Reading a Nanobody Interface on an Mrr-Domain Protein, Round by Round

A single glutamate stands out on this target: a negatively charged residue on a helix, sharing its surface with lysines, a glutamine and some greasy patches. The target is the restriction endonuclease type IV Mrr domain-containing protein from Caudoviricetes, and the binder is a nanobody. All structures and outcomes here are computed, not measured, and only experiments could confirm them.

Target sequence: MSKSKAKGTAFETLIVGYLKDTYPNVERRTLSGVHDKGDIAGTNKKLIWECKDHKTLNFSGWLKEAEVERGNANAEYGIVVAKRRGHGDAGAQYAVLTLEALVQLLKKAGLV

Starting nanobody: EVQLVESGGGLVQAGGSLRLSCVASGILGSSSSNAWYRQPPGNERDWVATILTDMEVYADSVKGRFTVSRDNAKNTLYLQMNSLEPEDTATYYCWDMVREIWGQGTLVTVSS

Predicted starting complex, target first:
Amino acid sequence: MSKSKAKGTAFETLIVGYLKDTYPNVERRTLSGVHDKGDIAGTNKKLIWECKDHKTLNFSGWLKEAEVERGNANAEYGIVVAKRRGHGDAGAQYAVLTLEALVQLLKKAGLV
Amino acid sequence: EVQLVESGGGLVQAGGSLRLSCVASGILGSSSSNAWYRQPPGNERDWVATILTDMEVYADSVKGRFTVSRDNAKNTLYLQMNSLEPEDTATYYCWDMVREIWGQGTLVTVSS
């Protein structure tokens, strides 16, 4: 197991632990293959989660990956969760969406 | 009101090409995301491609054969379909993410 793969697995585990307060059945997705549906399963069928633990931020590329996964899953939102250097708490990590996706979520939440 | 109208479908031989259009009628003053989906006979709608302002992404099954593009001056979304296979037979729909509306669909039949 490469150091990069083990590091990514640890980050996914951190995010899963945080999300369990909201989604009791959340878990790391064990499926690998051609039809990638994101790193985390068991939240909501409309949501896809892509976790990234890299030194260099690449939001544009990661949002493209999240869109592919969203499409493969026929979901509504692809969310990038990115490691924030110097911050260990799961809830302090970056959550990244396109502005358009965020506005749609705000409409559904009644904040518009 | 806003309506999406697809056109360009038809019967084509395997290996052939078609170009689908999706024209938005009514008032469109946004840079909304658009996507193409398809529904094979007797199956669910499947994601095909998405275009955002600077992001084009494709389902694996069409990557390299299909190209999505947009002409903002004409409020028109295009899907160029090359190297068509019988498995591409479906009703093709365009989708406006912001307004959450579908077009009425255009049938593509690929004969062997």

That glutamate is target E100. The binder has an E100 of its own, so each is always named with its owner. Binder numbering simply counts along the chain shown. In each round, replacements are made on the best design so far, and a variant is carried forward only if it is predicted to beat that design.

Round 1. Problem: Quick sanity check on S33T (CDR1), M55D (CDR2), V98L and E100N (both CDR3): predicted gain, loss, or wash? Solution: Loss, and a large one; the starting design stays. S33 hydrogen-bonds to target E100 through both backbone and side chain, M55 packs on target K64 and E67, V98 packs on target E100 and makes a backbone hydrogen bond to Q104, and binder E100 forms a salt bridge with target K108. The variant's modelled pose is too uncertain to show what replaces these. Uncharged N100 cannot keep that salt bridge, which may contribute, but four replacements arrive together.

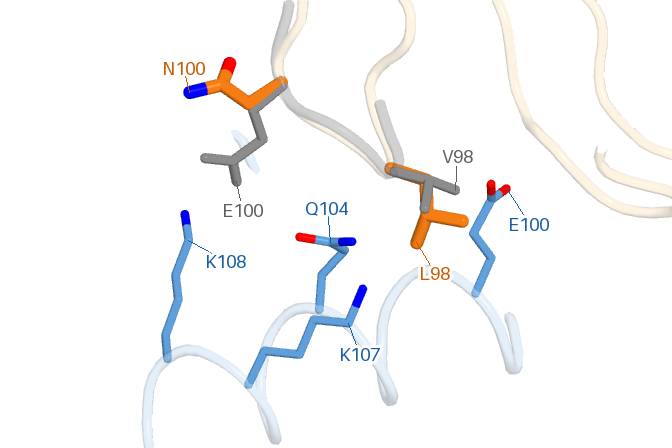
Close-up of binder replacements E100N and V98L, with old side chains in gray, new ones in orange, and target E100, Q104, K107 and K108 in blue. Throughout, dashed lines are the polar contacts of just the one model drawn; the discussion ignores those that don't recur across predictions.

Round 2. Problem: Is binding predicted to be tighter or looser after S32T (CDR1), D54T and V57S (CDR2), and M97Q (CDR3)? Solution: Much looser; the starting design stays. S32 and D54 only graze target E100 and K64. V57 packs on target K64, E67 and V68, and M97 packs on target E100. No reliable new contacts can be read. Small, polar S57 probably offers less to greasy V68, though the bundle hides each replacement's share.

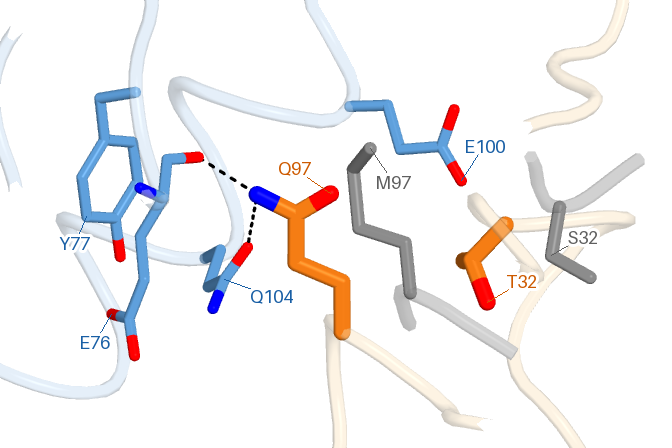
Close-up of binder replacements M97Q and S32T, with target E76, Y77, E100 and Q104.

Round 3. Problem: Is predicted binding to the target preserved in the M97Y variant, a lone CDR3 replacement? Solution: No, it's reduced; the starting design stays. M97 packs on target E100, but the model gives no dependable position for Y97. The contacts therefore don't explain this loss.

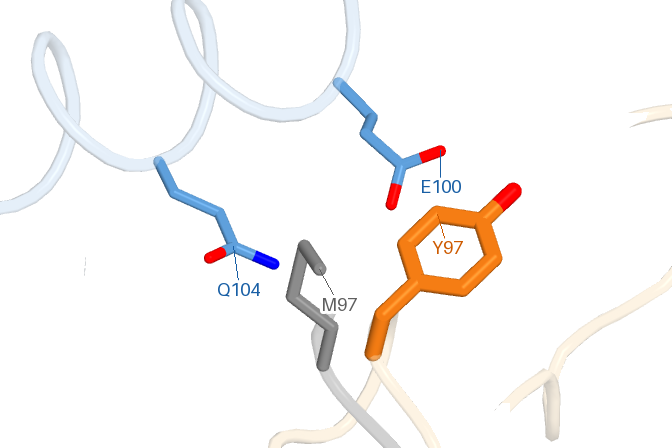
Close-up of binder replacement M97Y, with target E100 and Q104.

Round 4. Problem: Quick sanity check on V98L, alone in CDR3: predicted gain, loss, or wash? Solution: Gain; this becomes the best design so far. V98 packs on target E100 and makes a backbone hydrogen bond to Q104. L98 gives up that bond but packs on both E100 and V103 of the target. Nearby, S32 gains a hydrogen bond to target E100 and binder E100 gains one to Q104, while M55 stops packing on E67. Leucine's larger nonpolar side chain likely helps by reaching V103.

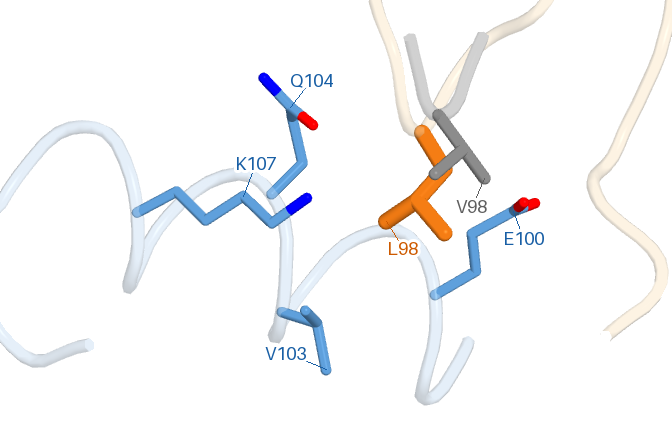
Close-up of binder replacement V98L, with target E100, V103, Q104 and K107.

Round 5. Problem: Is binding predicted to be tighter or looser after S33G in CDR1? Solution: Looser; the L98 design stays. S33's backbone and side-chain hydrogen bonds to target E100 both vanish, and G33 has no steady target contact. M97 also stops packing on target A101. Glycine has no side chain to offer the glutamate, a likely part of the cost.

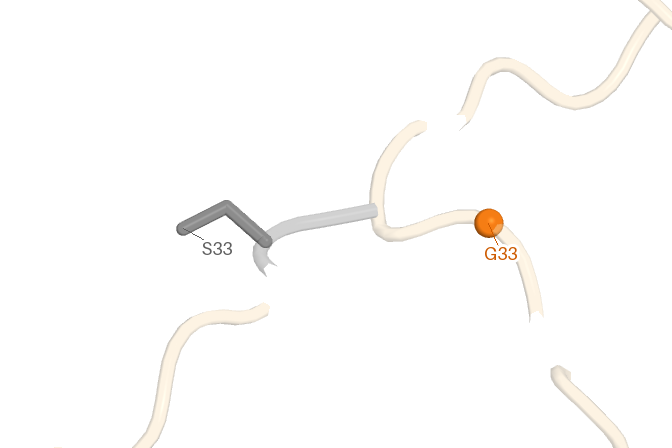
Close-up of binder replacement S33G, with no target residue close enough to be drawn.

Round 6. Problem: Is predicted binding to the target preserved in the S33A variant? Solution: No, it's sharply reduced; the L98 design stays. A33 also loses both hydrogen bonds to target E100, and neighboring S32 loses its own. Alanine lacks serine's hydroxyl, which probably matters beside a charged residue. Why this loss exceeds glycine's is not clear from the contacts.

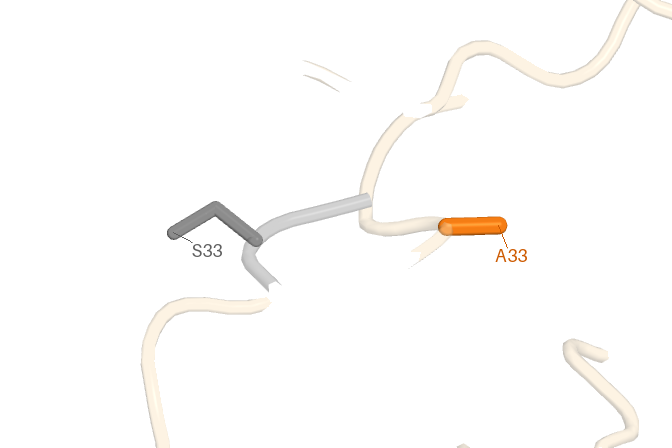
Close-up of binder replacement S33A, with no target residue close enough to be drawn.

Round 7. Problem: Quick sanity check on S33N (CDR1) with E100F (CDR3): predicted gain, loss, or wash? Solution: Loss, a large one; the L98 design stays. S33 holds target E100 by two hydrogen bonds. Binder E100 pairs with target K108, and packs on and hydrogen-bonds to Q104, despite sitting near like-charged target E76. The new pose is too doubtful to interpret. Phenylalanine cannot form a salt bridge with K108, a plausible cost, but the two replacements are not separated.

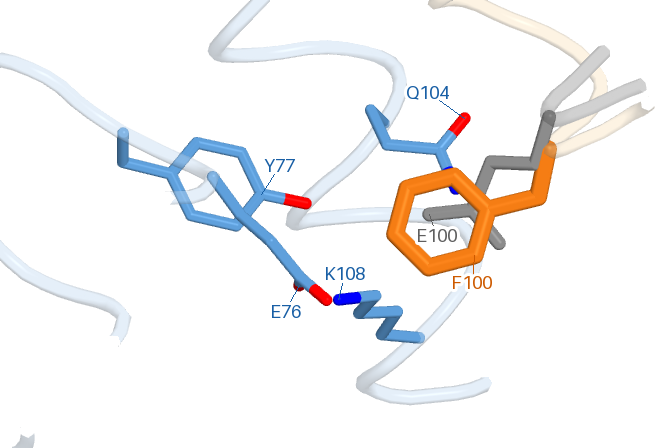
Close-up of binder replacement E100F, with target E76, Y77, Q104 and K108.

Round 8. Problem: Is binding predicted to be tighter or looser after M55D in CDR2? Solution: Neither, really; the L98 design stays, M55 included. M55 packs on target K64. D55 still does, and adds a salt bridge to it. Opposite charges suit each other here, but the contacts don't show what offsets that extra attraction.

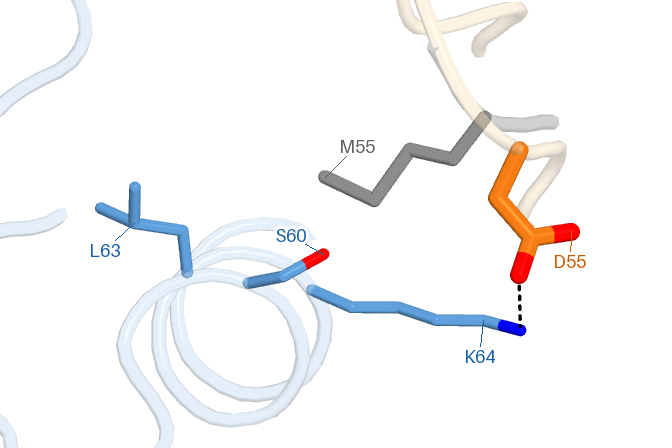
Close-up of binder replacement M55D, with target S60, L63 and K64.

Round 9. Problem: Is predicted binding to the target preserved in the variant with T53G (CDR2) and M97F (CDR3)? Solution: Preserved and improved; both are carried forward. Position 53 has no steady target contact before or after. M97 packs on target E100 and A101, whereas F97 packs on Y77, E100, A101 and Q104 and adds a backbone hydrogen bond to Q104. L52 begins packing on target E100, and L98 regains its backbone bond to Q104 but stops packing on E100. The S32 bond to target E100 and the binder E100 bond to Q104 disappear. Phenylalanine's broad nonpolar ring may explain the gain, though G53 came with it.

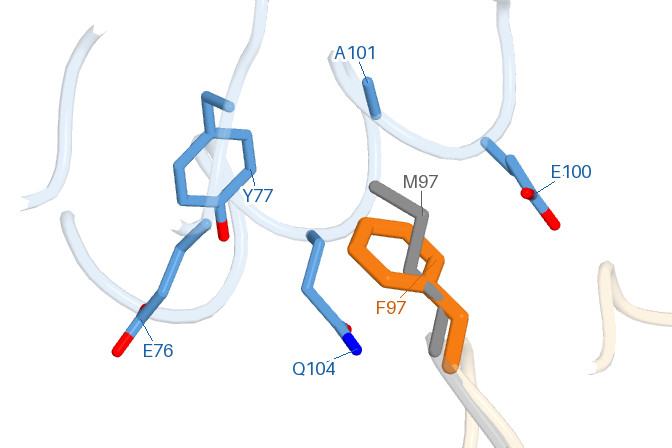
Close-up of binder replacement M97F, with target E76, Y77, E100, A101 and Q104.

Round 10. Problem: Quick sanity check on S33T (CDR1) plus L52F, M55D and V57L (all CDR2): predicted gain, loss, or wash? Solution: Gain; all four are carried forward. T33 keeps both of serine's hydrogen bonds to target E100. L52 packs on target E100, while F52 packs on L63, K64, E67 and T98 instead. D55 keeps M55's packing on K64 and adds a salt bridge, and L57 packs on the same K64, E67 and V68 as V57. Elsewhere, S32 gains a backbone hydrogen bond to target E100, W95 packs on R70, and L98 packs on E100 again. The wider reach of F52 is a likely contributor, but no single replacement can claim the gain.

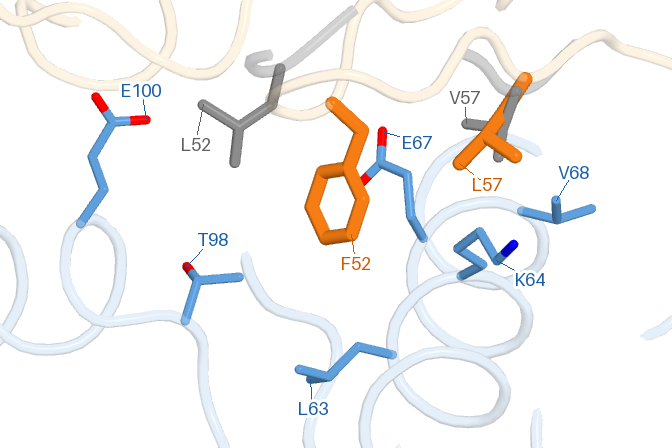
Close-up of binder replacements V57L and L52F, with target L63, K64, E67, V68, T98 and E100.

Round 11. Problem: Is binding predicted to be tighter or looser after T50F and L57S, both in CDR2? Solution: Much looser; the round 10 design stays. T50 hydrogen-bonds to and packs on target E67, and L57 packs on K64, E67 and V68. The variant's placement is too unsure to give new contacts. Phenylalanine's side chain cannot hydrogen-bond to E67 as threonine's can, which may hurt, but S57 changes too.

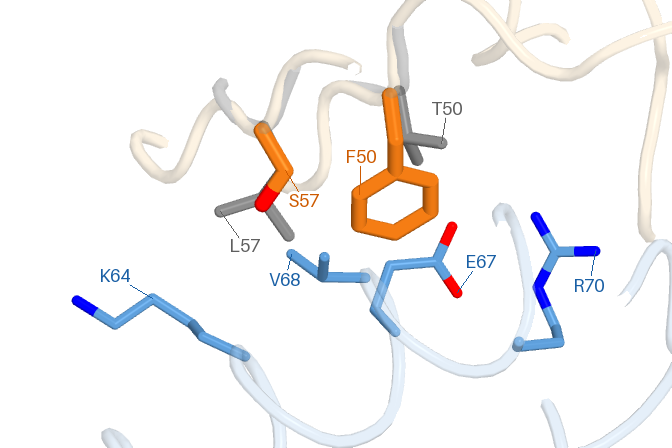
Close-up of binder replacements L57S and T50F, with target K64, E67, V68 and R70.

Round 12. Problem: Is predicted binding to the target preserved in the F97M, E100N variant, with both replacements in CDR3? Solution: No, it's sharply reduced; the round 10 design stays. The binder settles into a different pose. F97's packing on target Y77, E100, A101 and Q104, and its backbone bond to Q104, give way to M97 packing on E67 with a backbone bond to R70. Binder E100 loses its salt bridge to K108, and N100 only skims R70, A75 and E76. Losing that charge pair probably matters, though the replacements came as a pair.

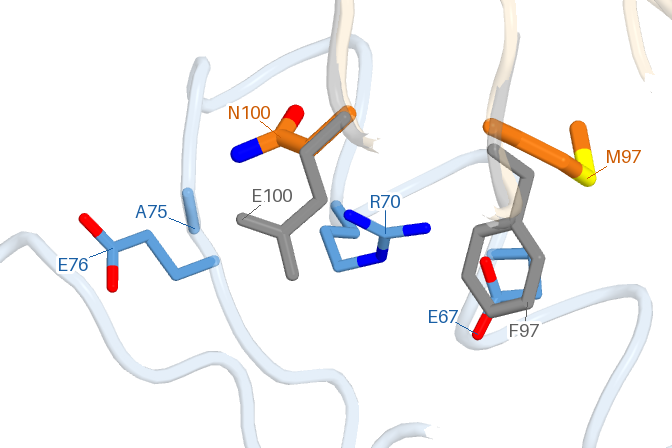
Close-up of binder replacements F97M and E100N, with target E67, R70, A75 and E76.

Round 13. Problem: Quick sanity check on F52Y (CDR2) with F97M (CDR3): predicted gain, loss, or wash? Solution: Loss; the round 10 design stays. Y52 keeps F52's packing on target L63, K64, E67 and T98. M97 packs only on A101, dropping F97's contacts with Y77, E100 and Q104, and L98 loses its backbone bond to Q104. The missing aromatic ring at 97 is the likelier culprit, but Y52 is not cleared.

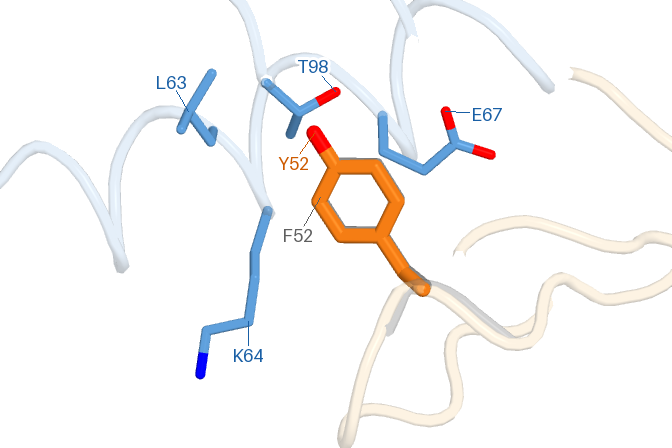
Close-up of binder replacement F52Y, with target L63, K64, E67 and T98.

Round 14. Problem: Is binding predicted to be tighter or looser after T50I and F52S in CDR2? Solution: Much looser; the round 10 design stays. T50 hydrogen-bonds to and packs on target E67, while F52 packs on L63, K64, E67 and T98. The model cannot settle how the variant sits. Serine is far too small to cover what phenylalanine covers, a plausible cost that cannot be separated from T50I.

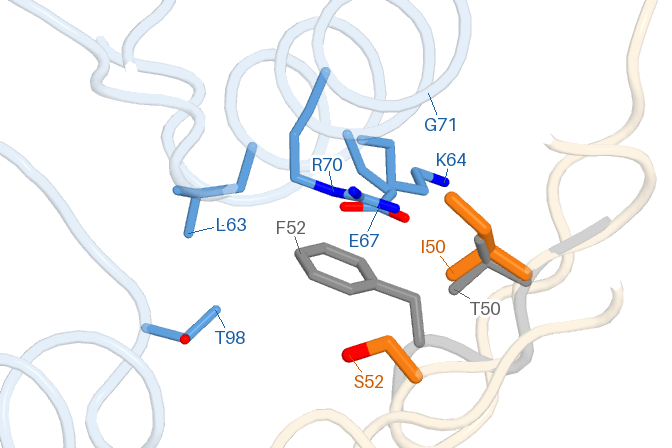
Close-up of binder replacements F52S and T50I, with target L63, K64, E67, R70, G71 and T98.

Round 15. Problem: Is predicted binding to the target preserved in the variant with D55N and L57F (CDR2), and L98M and E100V (CDR3)? Solution: No, it's sharply reduced; the round 10 design stays. N55 swaps D55's salt bridge and packing on target K64 for a hydrogen bond. F57 keeps L57's contacts, and M98 keeps L98's while adding V103 and a backbone bond to K107. V100 still packs on Q104 but loses the salt bridge to K108. D46 and W47 gain hydrogen bonds to target N74, while S32 loses its backbone bond to E100 and F52 stops packing on L63 and K64. Two lost charge pairs may outweigh the additions.

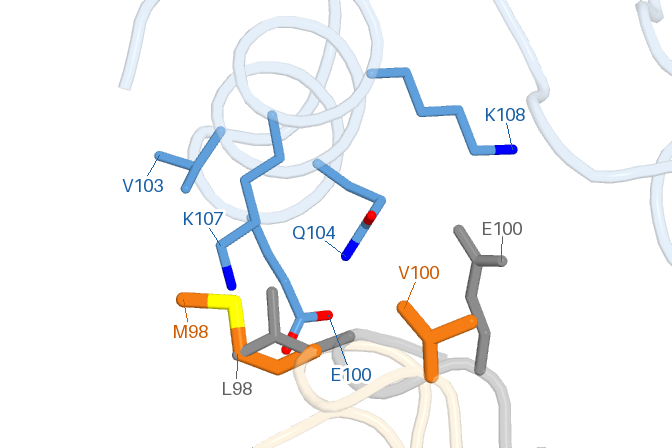
Close-up of binder replacements L98M and E100V, with target E100, V103, Q104, K107 and K108.

Round 16. Problem: Quick sanity check on S32D (CDR1), T50I and D55F (CDR2), and F97L (CDR3): predicted gain, loss, or wash? Solution: Loss, a large one; the round 10 design stays. S32 makes a backbone bond to target E100, T50 holds E67, D55 pairs with K64, and F97 packs on Y77, E100, A101 and Q104, with a backbone bond to Q104. No trustworthy new pose emerges. D32 puts a negative charge near negative target E100, one possible problem among four replacements.

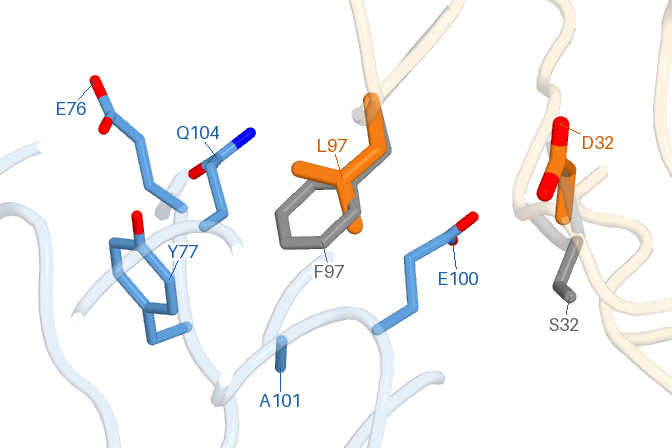
Close-up of binder replacements F97L and S32D, with target E76, Y77, E100, A101 and Q104.

Round 17. Problem: Is binding predicted to be tighter or looser after S31P and S32N (CDR1), T50H (CDR2) and F97R (CDR3)? Solution: Much looser; the round 10 design stays. P31, like S31, just brushes target E100. N32 keeps the backbone bond to E100 and adds packing, and H50 keeps T50's contacts with E67. R97 gains a salt bridge to E67 and hydrogen bonds to Q104 and the backbone of E76, and still packs on E100 and A101, but it loses Y77 and F97's backbone bond to Q104. L98's backbone bond moves from Q104 to K107. R97 also sits near like-charged target R70, a possible penalty, yet the contacts alone don't fully account for so large a loss.

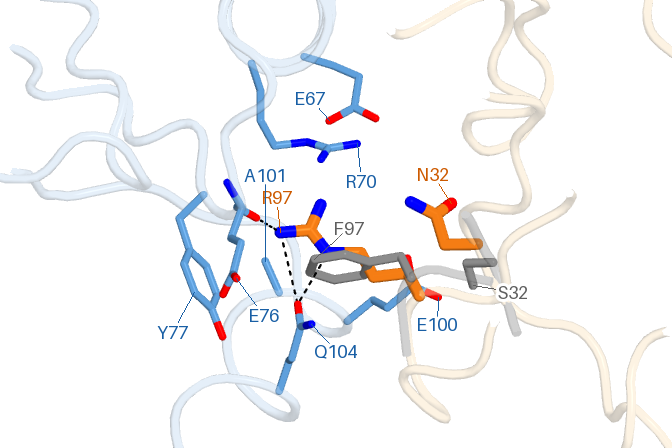
Close-up of binder replacements F97R and S32N, with target E67, R70, E76, Y77, E100, A101 and Q104.

The best design overall is the one from round 10, predicted to be far better than the start. It carries S33T, L52F, T53G, M55D, V57L, M97F and V98L.

Final nanobody: EVQLVESGGGLVQAGGSLRLSCVASGILGSSSTNAWYRQPPGNERDWVATIFGDDELYADSVKGRFTVSRDNAKNTLYLQMNSLEPEDTATYYCWDFLREIWGQGTLVTVSS

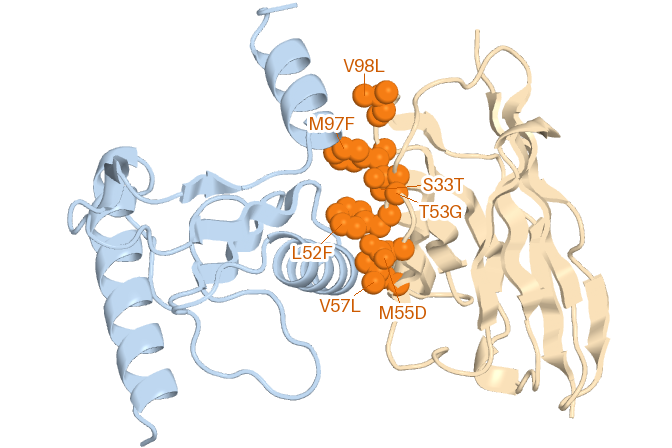
The whole final complex, with the target in pale blue, the binder in pale orange, and side chains that differ from the start as orange spheres.

What does this target want from a binder? Around target E100, the predictions favor a small hydroxyl side chain at binder position 33: serine and threonine both keep the hydrogen bonds, while glycine and alanine each lose them and fare worse alone. At 98, leucine beats valine in a direct test; methionine appears only in a losing bundle.

At 97, phenylalanine is favored for its broad packing across Y77, E100, A101 and Q104, though it arrived with T53G. Tyrosine loses on its own, so an aromatic ring is not sufficient. At binder position 100, keep the acid that pairs with target K108. Asparagine, phenylalanine and valine all appear in badly losing variants, but never alone.

In CDR2, the predictions favor threonine at 50 facing target E67, phenylalanine at 52 over L63, K64, E67 and T98, and leucine at 57 on K64, E67 and V68. This evidence comes from bundles, so it is suggestive. Aspartate at 55 suits K64 but was a wash when tested alone. W95 and the framework contacts from Y37, R45 and W47 were never varied, so their importance remains open.

Above all, avoid stripping the hydroxyl from 33, and be wary of giving up the charge at 100 or the phenylalanine at 97. A longer list of contacts does not guarantee a better predicted binder.